# Stepwise replacements in a minibinder against a bacterial MPN domain-containing protein

The target was a bacterial MPN domain-containing protein, possibly represented by a single domain.

Target sequence: MSGPRIKDIPASERPRERLAAHGADSVGNSELIAILLRTGLQGKSALVIGSELLAKFQTLDRLSQASVKELCEVKGIGRDKAVTLQAAFTLARRMAAEIRTELPMMDKPELVADLLREDARGYEVEHLLVLLLNTRRRLIRIEHISQGMLDAIHVHAREVFKHAIVANAAAIVLVHNHPSGDPTPSEADIKVTRDLIRAGQLLKIEVLDHVILGRRTTERARDFASLRELGFFYA

Starting binder sequence: SFDDFFRLNDSDDFERLLVQLLLEIILEVLAERGLSGKTKKRFLRDIERAKRQHDRGDISDREFIQRLAAALREFLAQFRRQ

Computed backbone of the complex, before any changes:
Amino acid sequence: MSGPRIKDIPASERPRERLAAHGADSVGNSELIAILLRTGLQGKSALVIGSELLAKFQTLDRLSQASVKELCEVKGIGRDKAVTLQAAFTLARRMAAEIRTELPMMDKPELVADLLREDARGYEVEHLLVLLLNTRRRLIRIEHISQGMLDAIHVHAREVFKHAIVANAAAIVLVHNHPSGDPTPSEADIKVTRDLIRAGQLLKIEVLDHVILGRRTTERARDFASLRELGFFYA
Amino acid sequence: SFDDFFRLNDSDDFERLLVQLLLEIILEVLAERGLSGKTKKRFLRDIERAKRQHDRGDISDREFIQRLAAALREFLAQFRRQ
């Protein structure tokens, strides 16, 4: 039995619309496949076809290695859809290989500053970022938490740890810039860092550092400050 | 503001706040994921059991935080495999 067609689902709940509104982490693997397929075949929705592909191949890895012929064995998958899927999976494999060979270490504040210095030059307001790190302290990805004035602190703590949990990060580095160029931490910066360290201990996600980005001047050789180096990392 | 969040720096108040933040994360993940079936039922059962134990005082805020985080990680890991 085919499931409901995508057009029969309310617009706000359609996989394409949910991805657009809430990001890729808001949709499941069968829904992502359905988006790539665009339409189903008479008698089957793209959602049903996506689910059947995952069931047949058991894992994304095995599905990604399927031949055009193997993909076409699934009712609803013709040559054009099979080629589309192969292209998407081939790009994903190439991207994963590039990421695996080039994931930078982020265990020193100098490395964090080197990575972000040029981006921060364009920041006209305060930006809060989190670097998500694996067990070897290599960068999984960077999440932008906020820009401008913070509106509610518990919202930012929620977003920081939500992203870390979703990414299965073992550790994080907090980063923000001071538009003034002076990277000296404020009393509030120190306090929030200590509480996030404590939350991380409870959640088993280590907060390695909080790096504040600023600018070099004739009087200031470094354009960043590390709260760990400054001694603010212990209760 | 930062000050409002961290005015609750007493150990008991902080852990209760972190419980609340984890529950909000869980609700957001559930709202964003159009999952049904066995994986979602297992996740919800684990959350409900931990919550009942916590409401009765059988487990501490710290233990509750750890169980919520573990359940959420397991749910997300199974979602990624599917």

All structures and binding outcomes here were computational predictions, and none was measured experimentally.

## 1. R33Y and Q66A

The starting design served as the first template. Binder Arg33, in a loop, grazed target Asp25 and Val166, while Gln66 in helix 3 lay at the edge of target Leu202 and Lys204. With R33Y and Q66A together, computed binding was essentially unchanged, and the template was kept.

Tyr33 only brushed Val166, and Ala66 had no lasting contact. Binder Phe6 stopped packing on target Asp195, and binder Glu32 lost its salt bridge to target Lys162, apparently at little net cost.

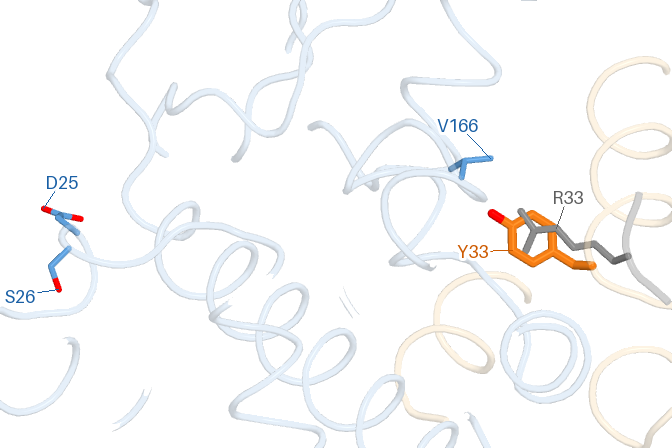
R33Y near target Asp25, Ser26 and Val166, with the old side chain gray, the new one orange and target residues blue. Throughout, dashed lines are the polar contacts of just the one model drawn; the description keeps to bonds found in a majority of the models.

## 2. E24L and R81E

Binder Glu24, in helix 1, formed a salt bridge with target Arg158, and Arg81 in helix 3 lightly touched target Asn29. The replacements E24L and R81E were computed to be unfavorable and were dropped.

Leu24 hardly reached Arg158 and Glu81 made no stable contact, although binder Arg80 gained packing on target Asn168. The missing salt bridge was a plausible cause, but this step did not separate the two replacements.

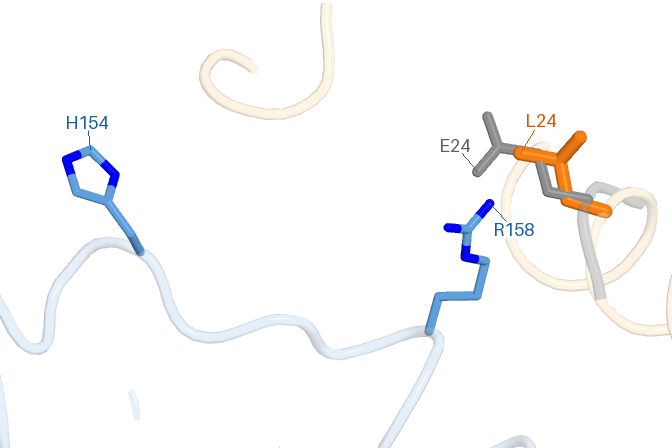
E24L beside target His154 and Arg158.

## 3. F14Y

F14Y added a hydroxyl to binder Phe14, a helix 1 residue resting on target Asp195, Arg198, Ala199 and Leu202. Predicted affinity fell sharply, and Phe14 was retained.

No reliable complex was obtained. The ring probably occupied a close-fitting site with little room or hydrogen bonding available for a hydroxyl.

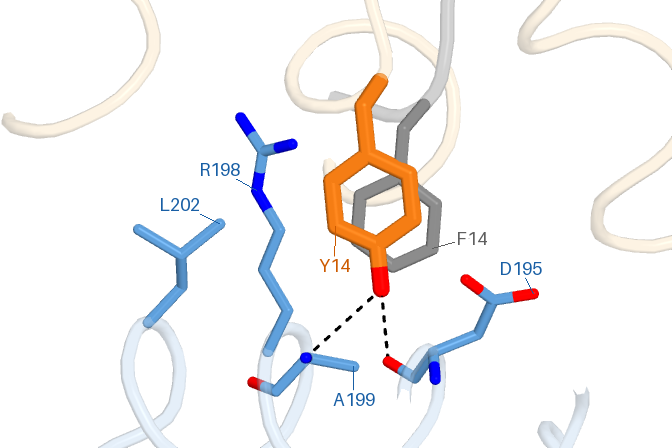
F14Y among target Asp195, Arg198, Ala199 and Leu202.

## 4. F6A

Binder Phe6, in the N-terminal loop, packed against target Ile153, Lys191 and Asp195 and made a backbone hydrogen bond to Lys191. After F6A, predicted affinity held roughly level, so the template stood.

Ala6 kept the hydrogen bond, and binder Phe2 moved onto target Ala157. The loop may have been flexible enough for one ring to compensate for another.

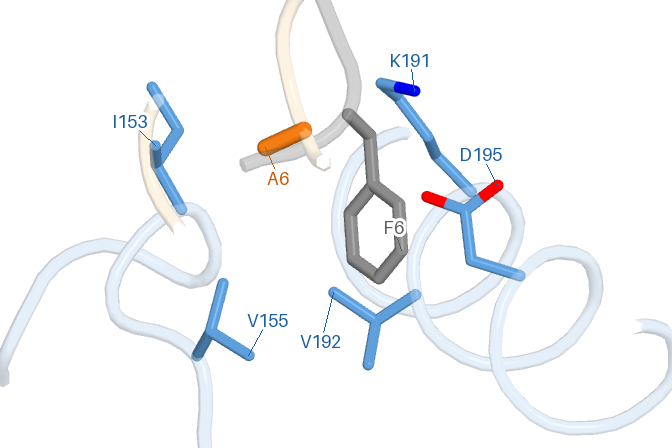
F6A near target Ile153, Val155, Lys191, Val192 and Asp195.

## 5. E28F

This step introduced E28F in helix 1. Binder Glu28 had packed and formed a salt bridge with target Lys162, while lying near the like-charged target Glu159. Computed binding went down steeply, and the replacement was discarded.

The binder had no dependable placement. Removing the charge pair and setting a bulky ring among charged residues likely outweighed any relief from repulsion by Glu159.

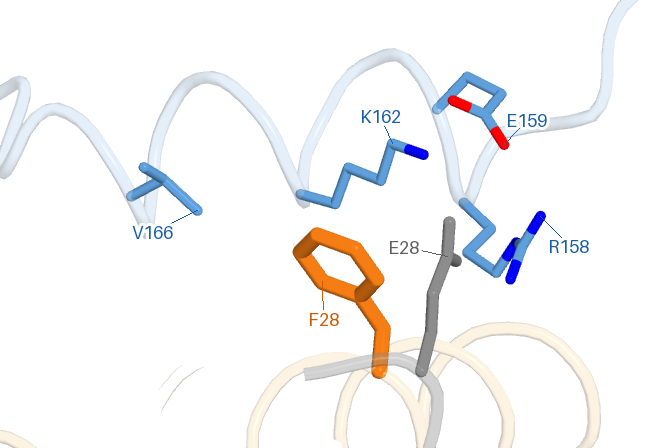
E28F facing target Arg158, Glu159, Lys162 and Val166.

## 6. E28W and Q66Y

E28W replaced the binder's acidic partner for target Lys162, and Q66Y replaced the glutamine skirting target Leu202 and Lys204. Together they were expected to hurt binding severely, and neither was kept.

The complex could not be modelled with confidence. By analogy with step 5, an aromatic residue at position 28 could have sufficed, leaving the effect of Tyr66 unknown.

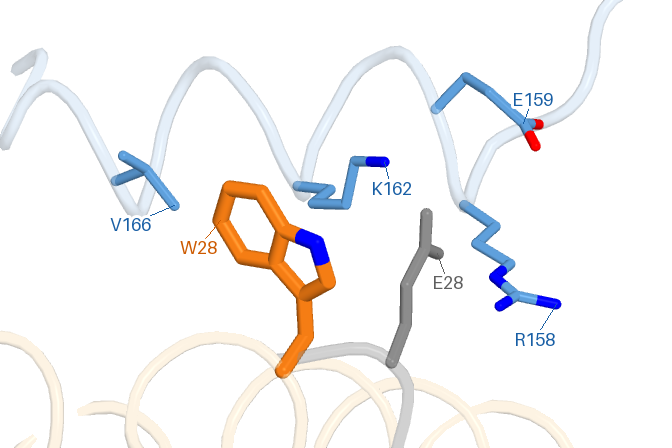
E28W facing target Arg158, Glu159, Lys162 and Val166.

## 7. F14A

F14A removed the binder ring that lay against target Asp195, Arg198, Ala199 and Leu202. This was computed to be highly unfavorable, and the template was unchanged.

No credible binding arrangement emerged. Alanine presumably left the site underfilled, which, with step 3, suggested a need for a large, wholly nonpolar side chain.

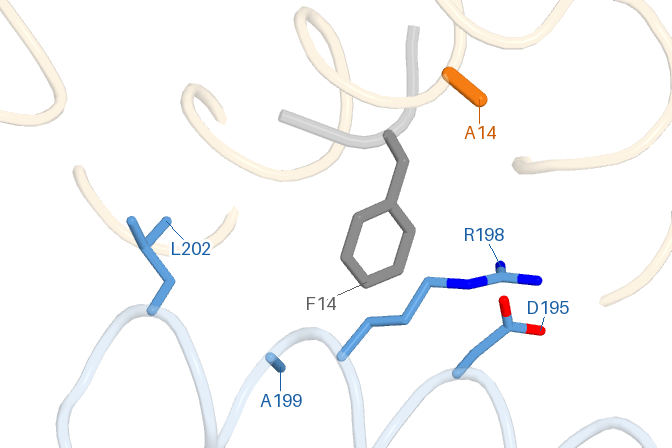
F14A among target Asp195, Arg198, Ala199 and Leu202.

## 8. F2W and F14Y

In the template, binder loop residue Phe2 had no persistent target contact, whereas Phe14 covered the target patch around Ala199. With F2W and F14Y, predicted affinity fell a long way, and both were rejected.

The binder's position was again uncertain. F14Y alone had done the same, so the step showed only that Trp2 did not compensate.

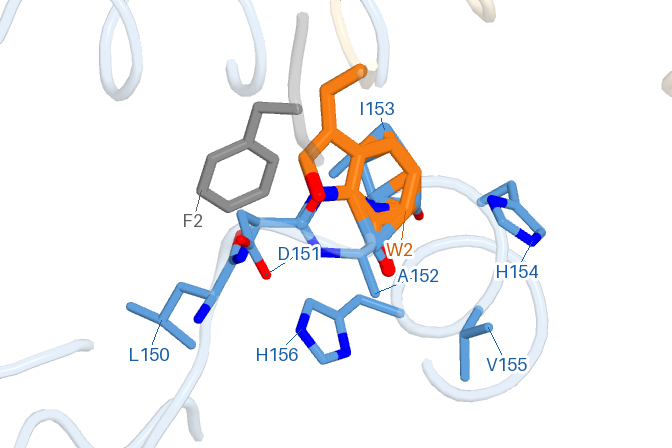
F2W beside the target segment from Leu150 to His156.

## 9. L18Y and R33L

Binder Leu18, in helix 1, packed on target Ala199, Leu202 and Leu203, and Arg33 skimmed target Asp25 and Val166. Computed binding went down heavily with L18Y and R33L, which were not carried forward.

No trustworthy complex resulted. A large side chain with a polar tip seemed ill suited to the aliphatic patch under position 18, though a contribution from Leu33 could not be excluded.

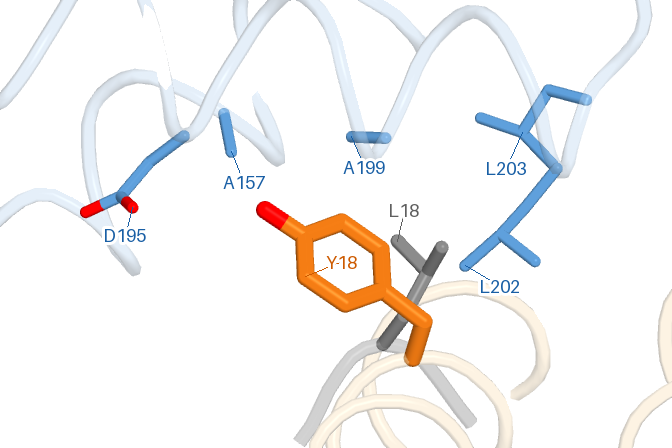
L18Y near target Ala157, Asp195, Ala199, Leu202 and Leu203.

## 10. F14Y and E24Q

F14Y altered the binder ring on the target's Ala199 patch, while E24Q neutralized the acid paired with target Arg158. The combination was computed to be strongly unfavorable, and the template remained.

The binder could not be placed reliably. Because Tyr14 was sufficient for this outcome, little could be inferred about Gln24.

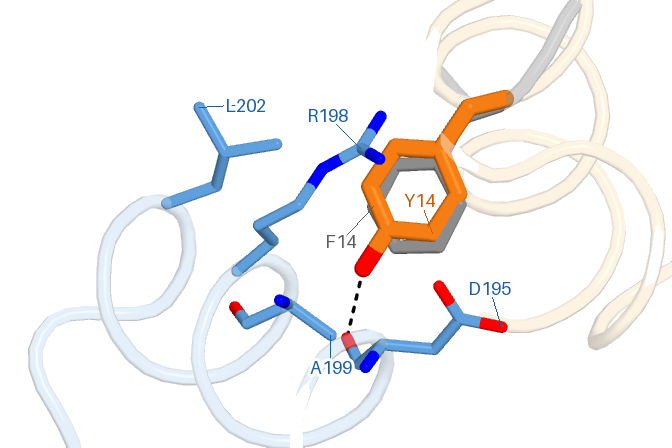
F14Y among target Asp195, Arg198, Ala199 and Leu202.

## 11. L21M

Binder Leu21, in helix 1, made only glancing contact with target Ala157 and Arg158. With L21M, predicted affinity rose, and this variant became the template.

Met21 packed against both residues. Its longer, unbranched side chain probably reached a surface that leucine could not cover, while keeping the position nonpolar.

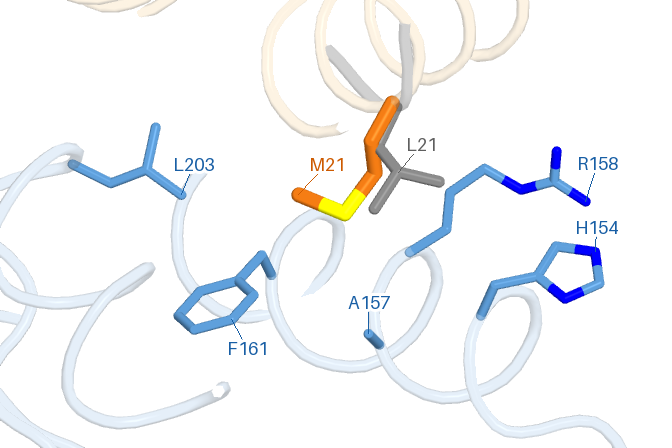
L21M near target His154, Ala157, Arg158, Phe161 and Leu203.

## 12. D3P and R33F

Binder loop residue Asp3 had no sustained target contact, and Arg33 now grazed only target Val166. D3P and R33F together were expected to help binding, and both entered the template.

Pro3 likewise made no steady contact, but Phe33 packed on target Asp25, Ser26 and Val166. This packing offered a likely explanation, although proline may have contributed by restricting the loop. Tyr33 had not packed this way in step 1, but the template and accompanying replacement had differed.

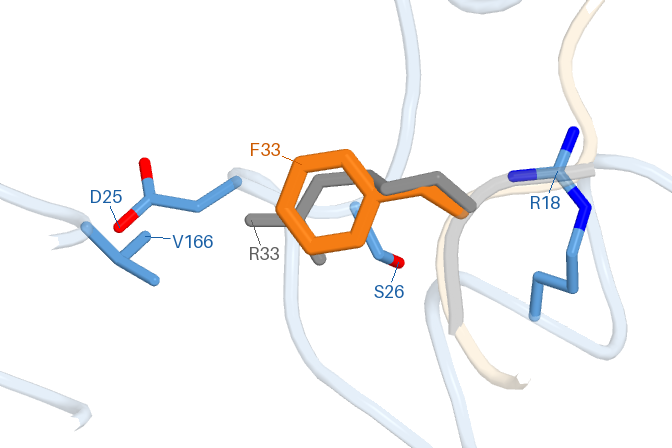
R33F near target Arg18, Asp25, Ser26 and Val166, with the old binder superimposed on the new pose.

## 13. E24L

E24L was tested alone on the updated template, where binder Glu24 still formed its salt bridge with target Arg158. Computed binding went down sharply, so the glutamate stayed.

Leu24 packed against Arg158, but the binder shifted. Its Glu32 lost contact with target His22, and its Phe33 left target Asp25 and Ser26. Consistent with step 2, nonpolar packing seemed a poor substitute for a charge pair that may have held helix 1 in position.

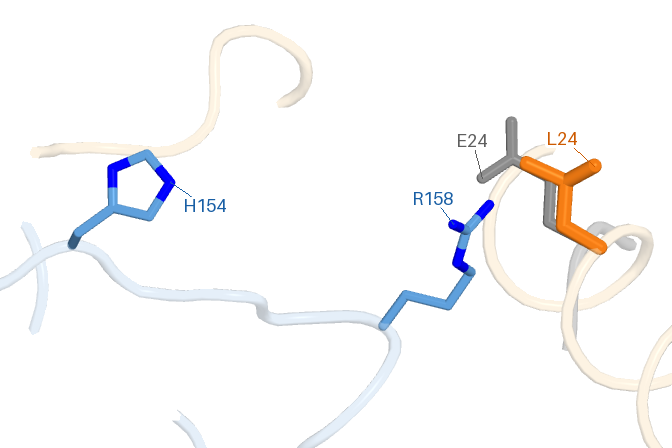
E24L beside target His154 and Arg158.

## 14. L18R

Binder Leu18 now rested on target Ala199 and Leu202. The replacement L18R was expected to hurt binding greatly and was set aside.

No convincing complex was found. Arginine would have put a long, charged side chain on a hydrophobic patch, close to the positively charged target Arg198.

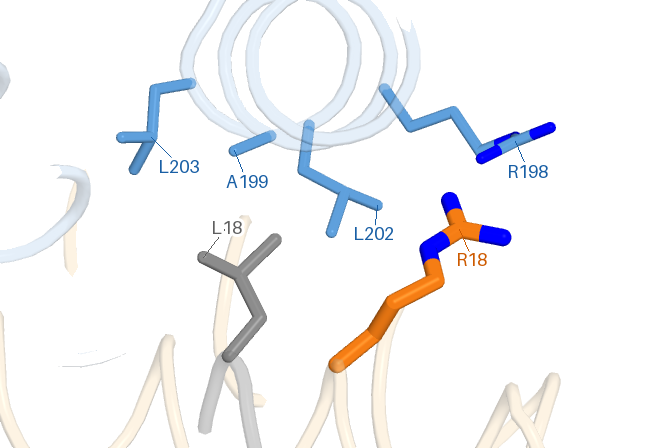
L18R near target Arg198, Ala199, Leu202 and Leu203.

## 15. L18F and I65V

L18F enlarged the binder residue on target Ala199 and Leu202, while I65V shortened a helix 3 residue that also packed on Leu202. Predicted affinity fell steeply, and the template was retained.

Phe18 contacted target Ala199, Leu202 and Leu203, yet Val65 only grazed the two leucines, and binder Met21 lost the packing it had acquired on target Phe161. The ring may have displaced its neighbors, or valine may have left a gap; the two effects were not separated.

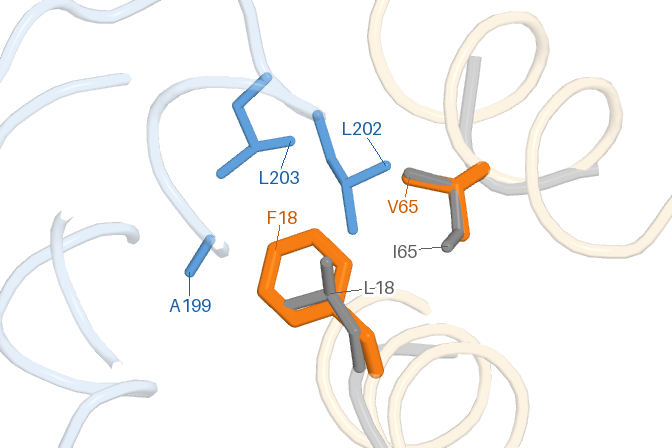
L18F and I65V around target Ala199, Leu202 and Leu203.

## 16. F2A and E28D

Binder Phe2 brushed target His156. Binder Glu28 now packed and formed salt bridges with both target Arg158 and Lys162, still near target Glu159. F2A with E28D left computed binding about level, and the template did not change.

Ala2 had no stable contact. Asp28 lost Arg158 and remained near Glu159, but kept its packing and salt bridge with Lys162, suggesting that this was the more important pairing.

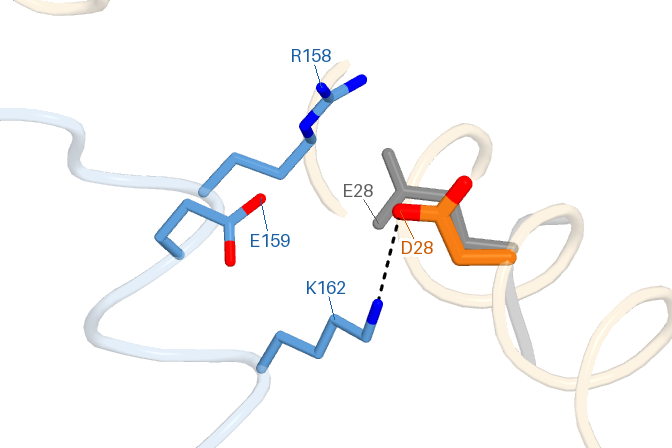
E28D facing target Arg158, Glu159 and Lys162.

## 17. E28K and R62W

E28K reversed the binder charge paired with target Arg158 and Lys162, and R62W replaced a helix 3 arginine lying on target Leu202. The pair was computed to be very unfavorable and was discarded.

The binding arrangement became uncertain. Lys28 would have faced two positive residues, in keeping with an apparent need for an acid there, while the effect of Trp62 remained unresolved.

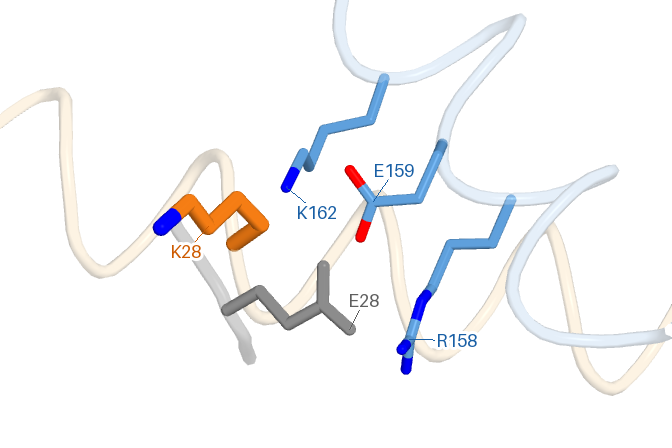
E28K facing target Arg158, Glu159 and Lys162.

## 18. S11R

Binder Ser11, in helix 1, made marginal contact with target Arg198. On replacement by S11R, computed binding went down, and serine was kept.

Arg11 made no lasting target contact. Repulsion from Arg198 was possible, but the contacts alone did not explain the loss.

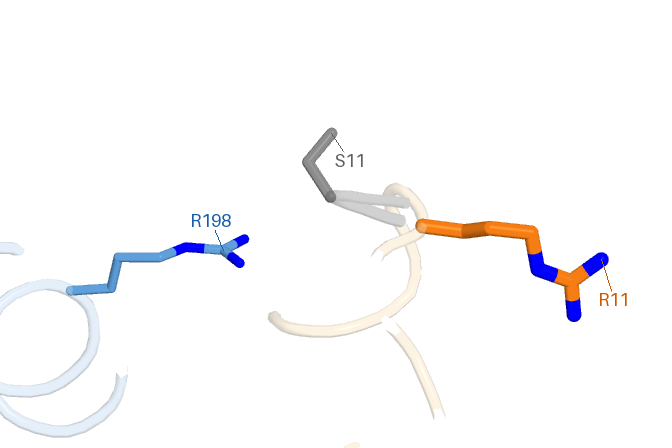
S11R beside target Arg198.

## The best design and the target's preferences

The best design was the template from step 12, carrying D3P, L21M and R33F. Its complex was modelled with confidence, and its predicted affinity was far above that of the starting design.

Final binder sequence: SFPDFFRLNDSDDFERLLVQMLLEIILEVLAEFGLSGKTKKRFLRDIERAKRQHDRGDISDREFIQRLAAALREFLAQFRRQ

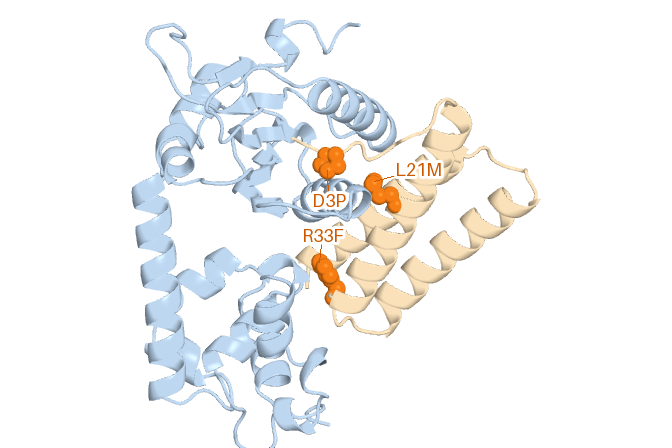
The final complex, with the target pale blue, the binder pale orange and side chains that differ from the start as orange spheres.

The predictions favored closely fitted nonpolar residues along binder helix 1: Phe14 and Leu18 on the target patch around Ala199 and Leu202, and Met21 against target Ala157, Arg158 and Phe161. They also favored acids on that helix, with Glu24 paired to target Arg158 and glutamate or aspartate at position 28 paired to target Lys162. Binder Phe33, introduced together with Pro3, extended the packing to target Asp25, Ser26 and Val166.

Binder Leu22, Ile25, Leu72 and Leu76 added nonpolar contacts with target Leu203, Phe161, Ile165 and Val166, and binder Arg73 and Arg80 hydrogen-bonded to the target backbone, but none was varied. The binder's N-terminal rings appeared dispensable one at a time.

The predictions argued against alanine or tyrosine at binder position 14, arginine at 11 or 18, and replacing the acids at 24 or 28 with hydrophobic residues. Aromatic residues at 18 and lysine at 28 were also disfavored, though only in paired replacements.